The binder covered a patch where a short helix met several strands and loops, mixing hydrophobic side chains with charged ones. This surface belonged to an (S)-ureidoglycine aminohydrolase cupin domain-containing protein from Pseudomonadota, and the binder was a nanobody. All structures and binding effects here came from computation, not measurement.

Target: MLPALLNQTAPELQPWGTPEDIGAETLEGPIAVAGLLVLGTPETAISAGYYSATRGRYRVVYPFHEHATVLEGRVTITATATGRSVTYGPGDSWVITRGEELIWSIETDIVRKFYFATTGDL

Starting nanobody: QVQLVESGGGLVQPGGSLRLSCVASGFTIRYYVMNWFRQAPGKEREFVAGVRHDGSTTYYADSVKGRFTVSRDDAKNTVYLQMNSLKPEDTGVYYCKRKYLLGPEGLWGQGTQVTVSS

Here is the predicted structure of the unmutated complex.
Amino acid sequence: MLPALLNQTAPELQPWGTPEDIGAETLEGPIAVAGLLVLGTPETAISAGYYSATRGRYRVVYPFHEHATVLEGRVTITATATGRSVTYGPGDSWVITRGEELIWSIETDIVRKFYFATTGDL
Amino acid sequence: QVQLVESGGGLVQPGGSLRLSCVASGFTIRYYVMNWFRQAPGKEREFVAGVRHDGSTTYYADSVKGRFTVSRDDAKNTVYLQMNSLKPEDTGVYYCKRKYLLGPEGLWGQGTQVTVSS
């Protein structure tokens, strides 16, 4: 059991650099990203962990299916294919599917999420 | 089980051309930014070229602009580096890299040697 509670201090995240360092593209920055895997590795079919990004905007294509819950902050996520845009705050969740291209607009000084990801077929 | 395997390196004279290939197995490249790096003896790895998911958005180090072309064929799960007008300073081991959203380390190939000398 790997809990992520809204009212608890998140674990210390490792600096991951910029969106470009993890294969995304900064549109309005600078943005610092950070994370911590608590299940799996980057190579496993299943993984879970924490991720944070600072204020700004970046473009990303998802190489996996992801369920995530926002723990802190606010992010607006826009699907580039449709222009659909949704703003997420603490306790809000999404499912993003493999191959979706999205724009993340981080509305607060930082956004943090807890995620579960799989590269498996649905 | 996931891996990248580079090929197409060799010995070439200054001004010559080579085409490198990087074949992926265990995953499809279509969802990833793919990069080429190189490492000369005694130096750190340096960025050479990259191509985004759309296949048309490309980036180049200043030292190779106009001479090198990166491309991808997602159906063949392969990334290419066309190297023209080669110079001795292009000598090194060339590596393919997959960037990944779950951390900055990415996945590296084993490399292919390129030697440019007369």

Residues were numbered sequentially along each chain, not by an antibody scheme. Each candidate was made by editing the working design, the best nanobody up to that point.

The first candidate made two CDR3 edits, L102Y and P104F. L102 had rested against target F64 and Y115, and P104 against target W16. Predicted affinity fell sharply, and no reliable pose emerged. The larger rings may have crowded this aromatic surface, though neither edit was tested alone.

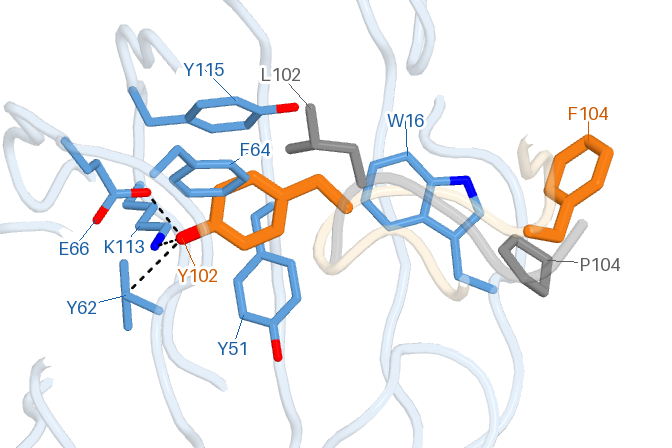
L102Y and P104F near target W16, F64 and Y115, with old side chains gray, new ones orange and target residues blue. These views use one predicted model apiece and draw its polar contacts as dashes; a bond that most other predictions lack is treated as absent in the text.

R52I in CDR2 came with K99P in CDR3. R52 had formed a salt bridge with target E25, while K99 had touched target G23 and hydrogen-bonded to the E20 backbone. For this pair, predicted binding was higher, and both edits were kept. The pose shifted: I52 and V33 met target V61, framework F47 reached target E20, and P99 lay on target G23. Hydrophobic packing and a stiffer loop may have outweighed the lost polar bonds.

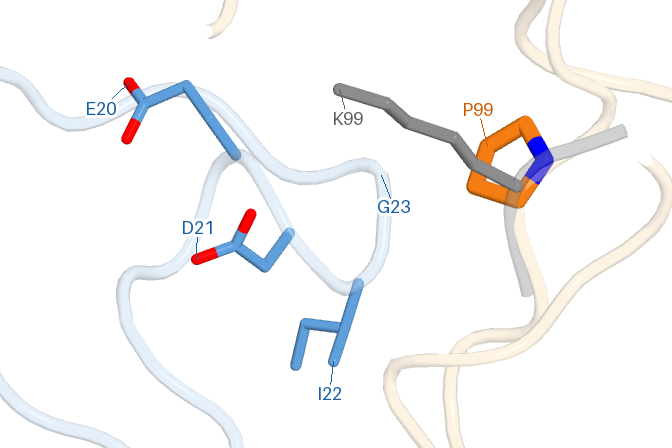
K99P beside target E20, D21, I22 and G23.

H53P replaced a CDR2 histidine that lay against target V61. Computationally, this candidate bound better than the working design and replaced it. P53 touched the same valine, so the contacts did not explain the gain, although proline may have steadied the loop.

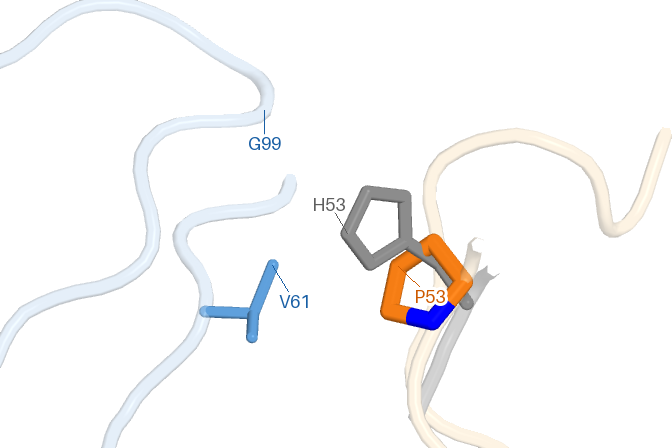
H53P beside target V61 and G99.

P99Q and G103N changed the proline on target G23 and a CDR3 glycine that grazed target W16, D21 and I22. Scoring suggested much poorer binding, without a dependable pose. Proline and glycine both have unusual backbone preferences, so the loop may have lost its shape.

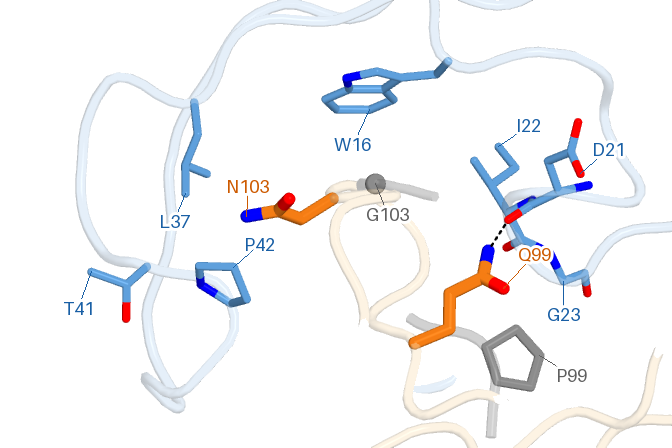
P99Q and G103N near target W16, D21, I22 and G23.

Y32L in CDR1 was paired with L101R in CDR3. Y32 had touched target P63. L101 had nestled among target I22, V60, Y62, P63 and F64, with a backbone-to-backbone hydrogen bond to I22. The result was a large loss of predicted affinity, and the binder could not be placed reliably. Burying a charge in that hydrophobic pocket was a plausible cause.

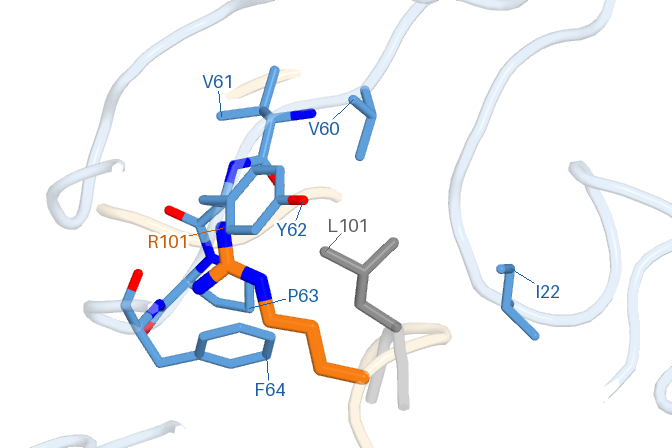
L101R, overlaid on the earlier pose, among target I22, V60, Y62, P63 and F64.

L102R alone replaced the leucine against target F64 and Y115. For this edit, modelled binding was lower, and the leucine stayed. R102 touched the same two rings but gained no polar partner, which probably left its charge poorly accommodated.

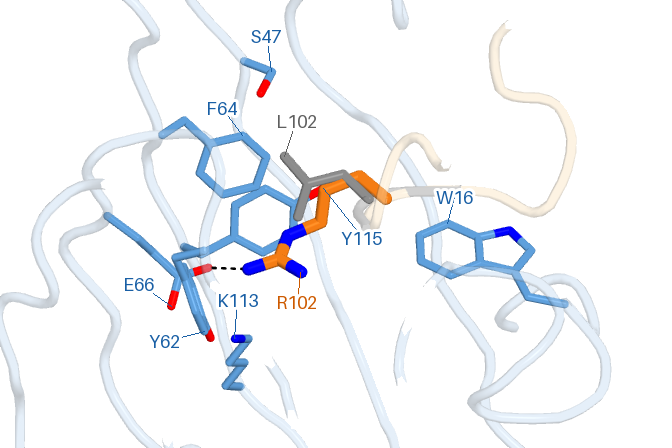
L102R near target S47, F64 and Y115.

The next candidate combined Y31Q, I52R and L102R. Y31 in CDR1 had touched target R98, I52 target V61, and L102 target F64 and Y115. It was computed to bind more favorably and became the working design. Q31 only brushed target R98. The restored R52 formed salt bridges with target E25 and E101, despite the nearby positive charge of target R59. R102 now hydrogen-bonded to target S47 and the backbones of P42 and T44. Those partners may explain why the arginine was tolerated this time, but no single edit could be credited with the gain.

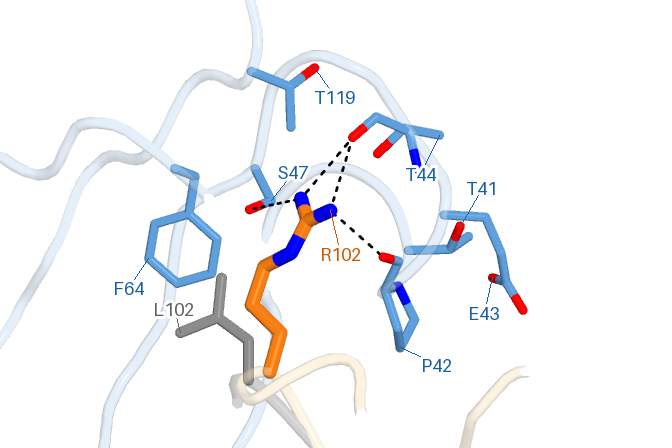
L102R near target P42, T44, S47 and F64.

L101G removed the side chain seated among target I22, V60, Y62, P63 and F64. Scoring pointed to far weaker binding, and the pose was unresolved. As a lone edit, it gave the clearest evidence for this leucine's importance: glycine presumably emptied the pocket and loosened the loop.

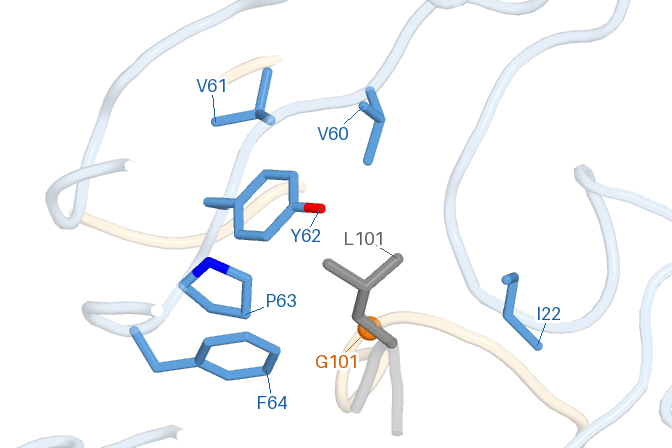
L101G, overlaid on the earlier pose, among target I22, V60, Y62, P63 and F64.

R52Q, L101N and R102I changed the arginine bridging target E25 and E101, the pocket leucine, and the arginine bonded to target P42, T44 and S47. Predicted affinity dropped steeply, with no trustworthy pose. A polar amide in the pocket and the loss of both arginines could each have contributed.

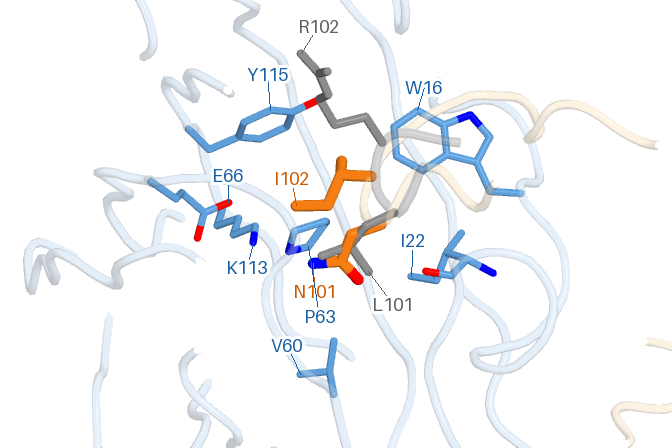
R102I and L101N near target W16, I22, V60, P63 and Y115.

T57M and Y59D in CDR2 came with P104G. T57 had made no lasting contact, Y59 had lain on target A24 and E25 while hydrogen-bonding to the G23 backbone, and P104 had touched target W16. For these edits, predicted binding was much lower and the placement uncertain. Aspartate may have repelled target E25, and glycine may have left CDR3 too flexible.

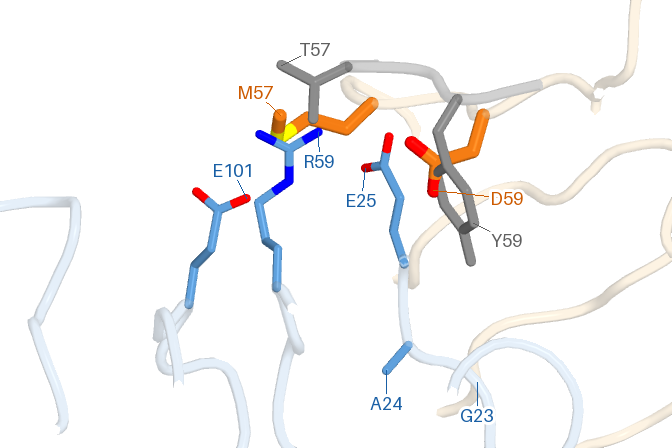
Y59D and T57M near target G23, A24, E25 and R59.

Y32S, R52Y and Y59A altered the tyrosine on target P63, the arginine paired with target E25 and E101, and the tyrosine along target G23 to E25. Computationally, the candidate bound far less well than the working design. S32 made no stable contact, Y52 lay on target R59 and V61 without salt bridges, and A59 reached only target E25. The combined loss of polar bonds and packing was the likely cost.

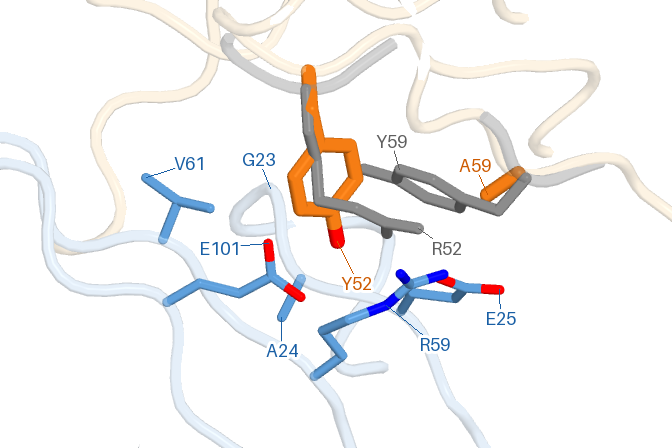
R52Y and Y59A near target E25, R59, V61 and E101.

R52A and Y59R replaced two neighbors of target E25, the arginine that paired with it and the tyrosine that lay on it. Scoring indicated much poorer binding. A52 lost steady contact, while the binder's new R59 formed salt bridges with target E20 and E25 and hydrogen-bonded to the T26 backbone. These bonds apparently could not replace what the original pair had supplied.

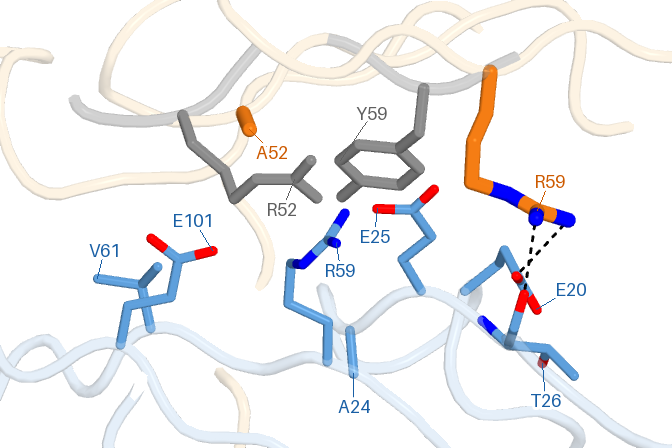
Y59R and R52A near target E20, E25, T26 and E101.

P53W and P99Q exchanged the prolines on target V61 and G23, respectively. A large predicted loss of affinity followed, and no convincing pose was found. Two loops may have lost useful rigidity, or tryptophan may have been too bulky.

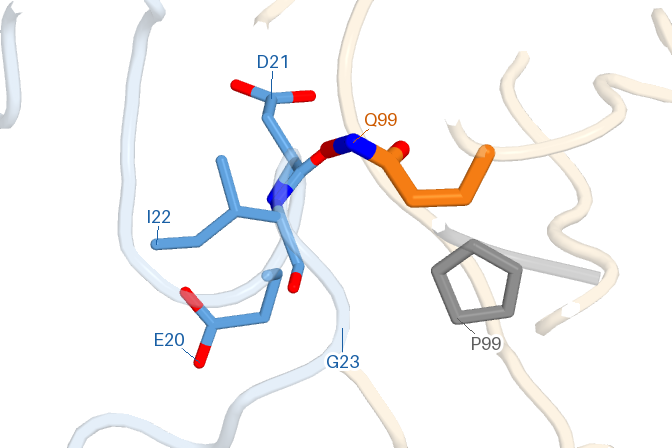
P99Q beside target E20, D21, I22 and G23.

L101F, R102S and G103D covered the pocket leucine, the arginine bonded to target P42, T44 and S47, and the glycine skimming target W16, D21 and I22. For this trio, computed binding was far lower. F101 kept the pocket contacts, S102 traded the hydrogen bonds for contact with target W16, and D103 sat on target P42 near the like charge of E43. Elsewhere, binder K97 gained a salt bridge with target D21, but binder Y32, V33 and P53 lost their packing. Repulsion and a disturbed fit probably outweighed the new contacts.

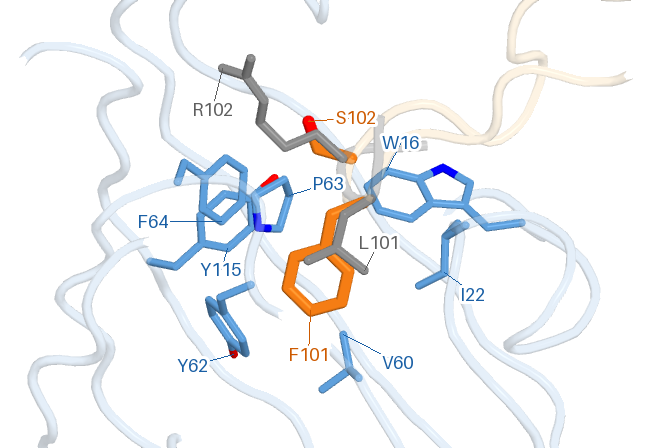
L101F and R102S near target W16, I22, Y62 and F64.

V33G and L101V shortened a CDR1 valine on target V61 and the pocket leucine. The candidate was modelled as binding much less favorably than the working design and had no settled pose. Valine may have been too short to fill the pocket, though the loss of V33 could also have mattered.

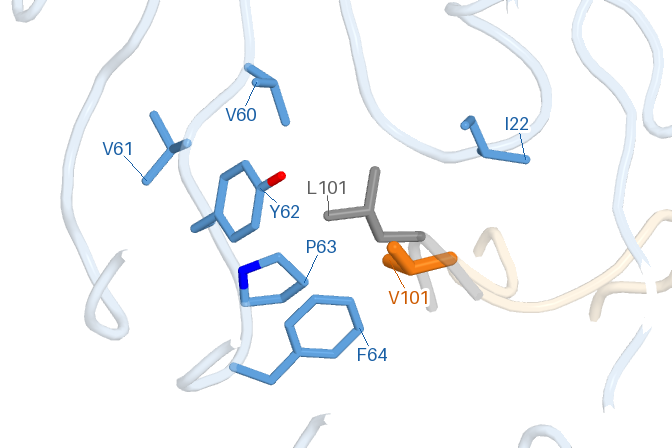
L101V among target I22, V60, Y62, P63 and F64.

G103K replaced the glycine that lightly touched target W16, D21 and I22. Scoring this edit suggested far poorer binding, with no reliable placement. Despite its slight contact, the position seemed to need glycine's small size or backbone freedom.

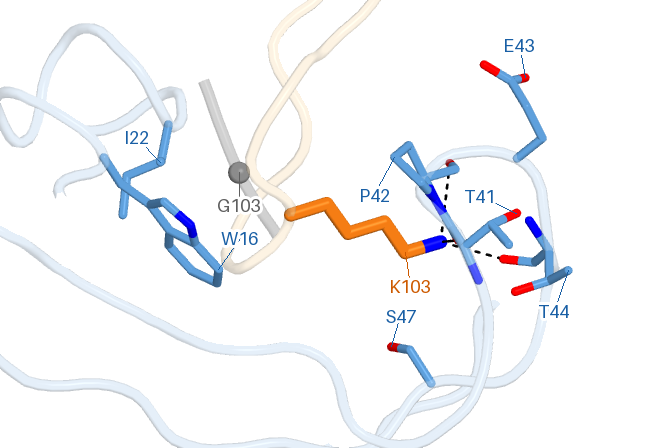
G103K near target W16, I22, P42 and E43.

R102Q replaced the arginine that lay on target P42 and F64 and hydrogen-bonded to P42, T44 and S47. Predicted affinity was about the same, and the working design stood. Q102 hydrogen-bonded to target S47 and Y115 and touched L37, P42 and F64, while binder L101 lost its backbone bond to target I22. The gains and losses appeared to cancel.

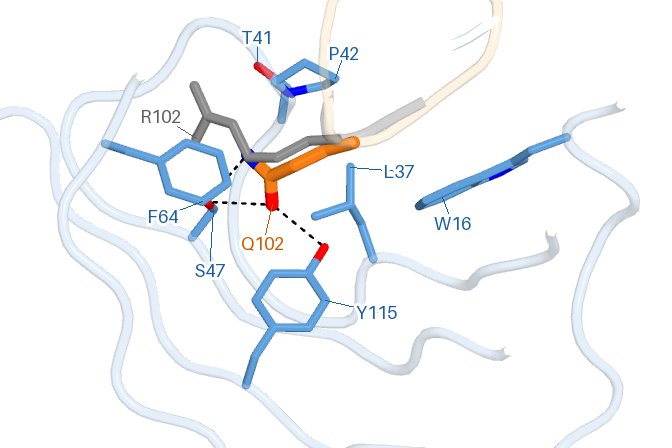
R102Q near target L37, P42, S47, F64 and Y115.

The best design overall was the seventh candidate, which differed from the start by Y31Q, H53P, K99P and L102R. It was predicted to bind far better than the starting nanobody, with a confidently modelled interface.

Final nanobody: QVQLVESGGGLVQPGGSLRLSCVASGFTIRQYVMNWFRQAPGKEREFVAGVRPDGSTTYYADSVKGRFTVSRDDAKNTVYLQMNSLKPEDTGVYYCKRPYLRGPEGLWGQGTQVTVSS

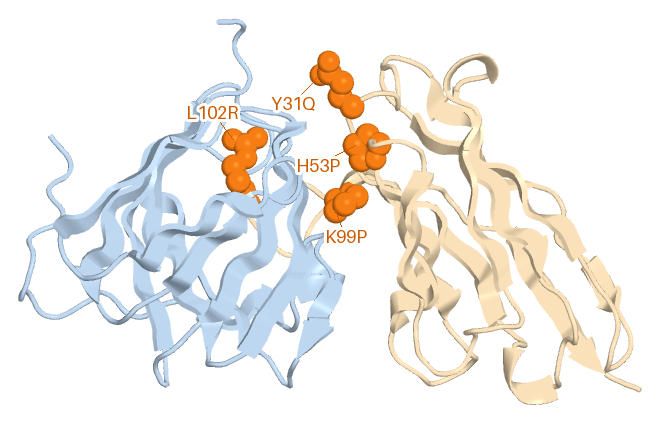
The whole final complex, with the target pale blue, the binder pale orange and side chains that differ from the start as orange spheres.

The predictions favored a binder anchored by leucine at 101 in the pocket formed by target I22, V60, Y62, P63 and F64. Around it, they favored proline at 99, glycine at 103, and arginine or glutamine at 102 when it could hydrogen-bond near target S47. In CDR2, they favored proline at 53 on target V61, with arginine at 52 facing target E25 and E101 and tyrosine at 59 along target G23 to E25. Binder Y32, V33 and P104 added packing on target P63, V61 and W16. Positions 32, 33, 52, 59, 99 and 104 were only edited in combinations, so their preferences were less certain, and isoleucine at 52 also appeared in an improved design. The predictions argued most clearly against emptying the pocket or putting a long side chain at 103, and more tentatively against burying polar groups at 101, removing the loop prolines, or placing acidic residues beside target E25 and E43.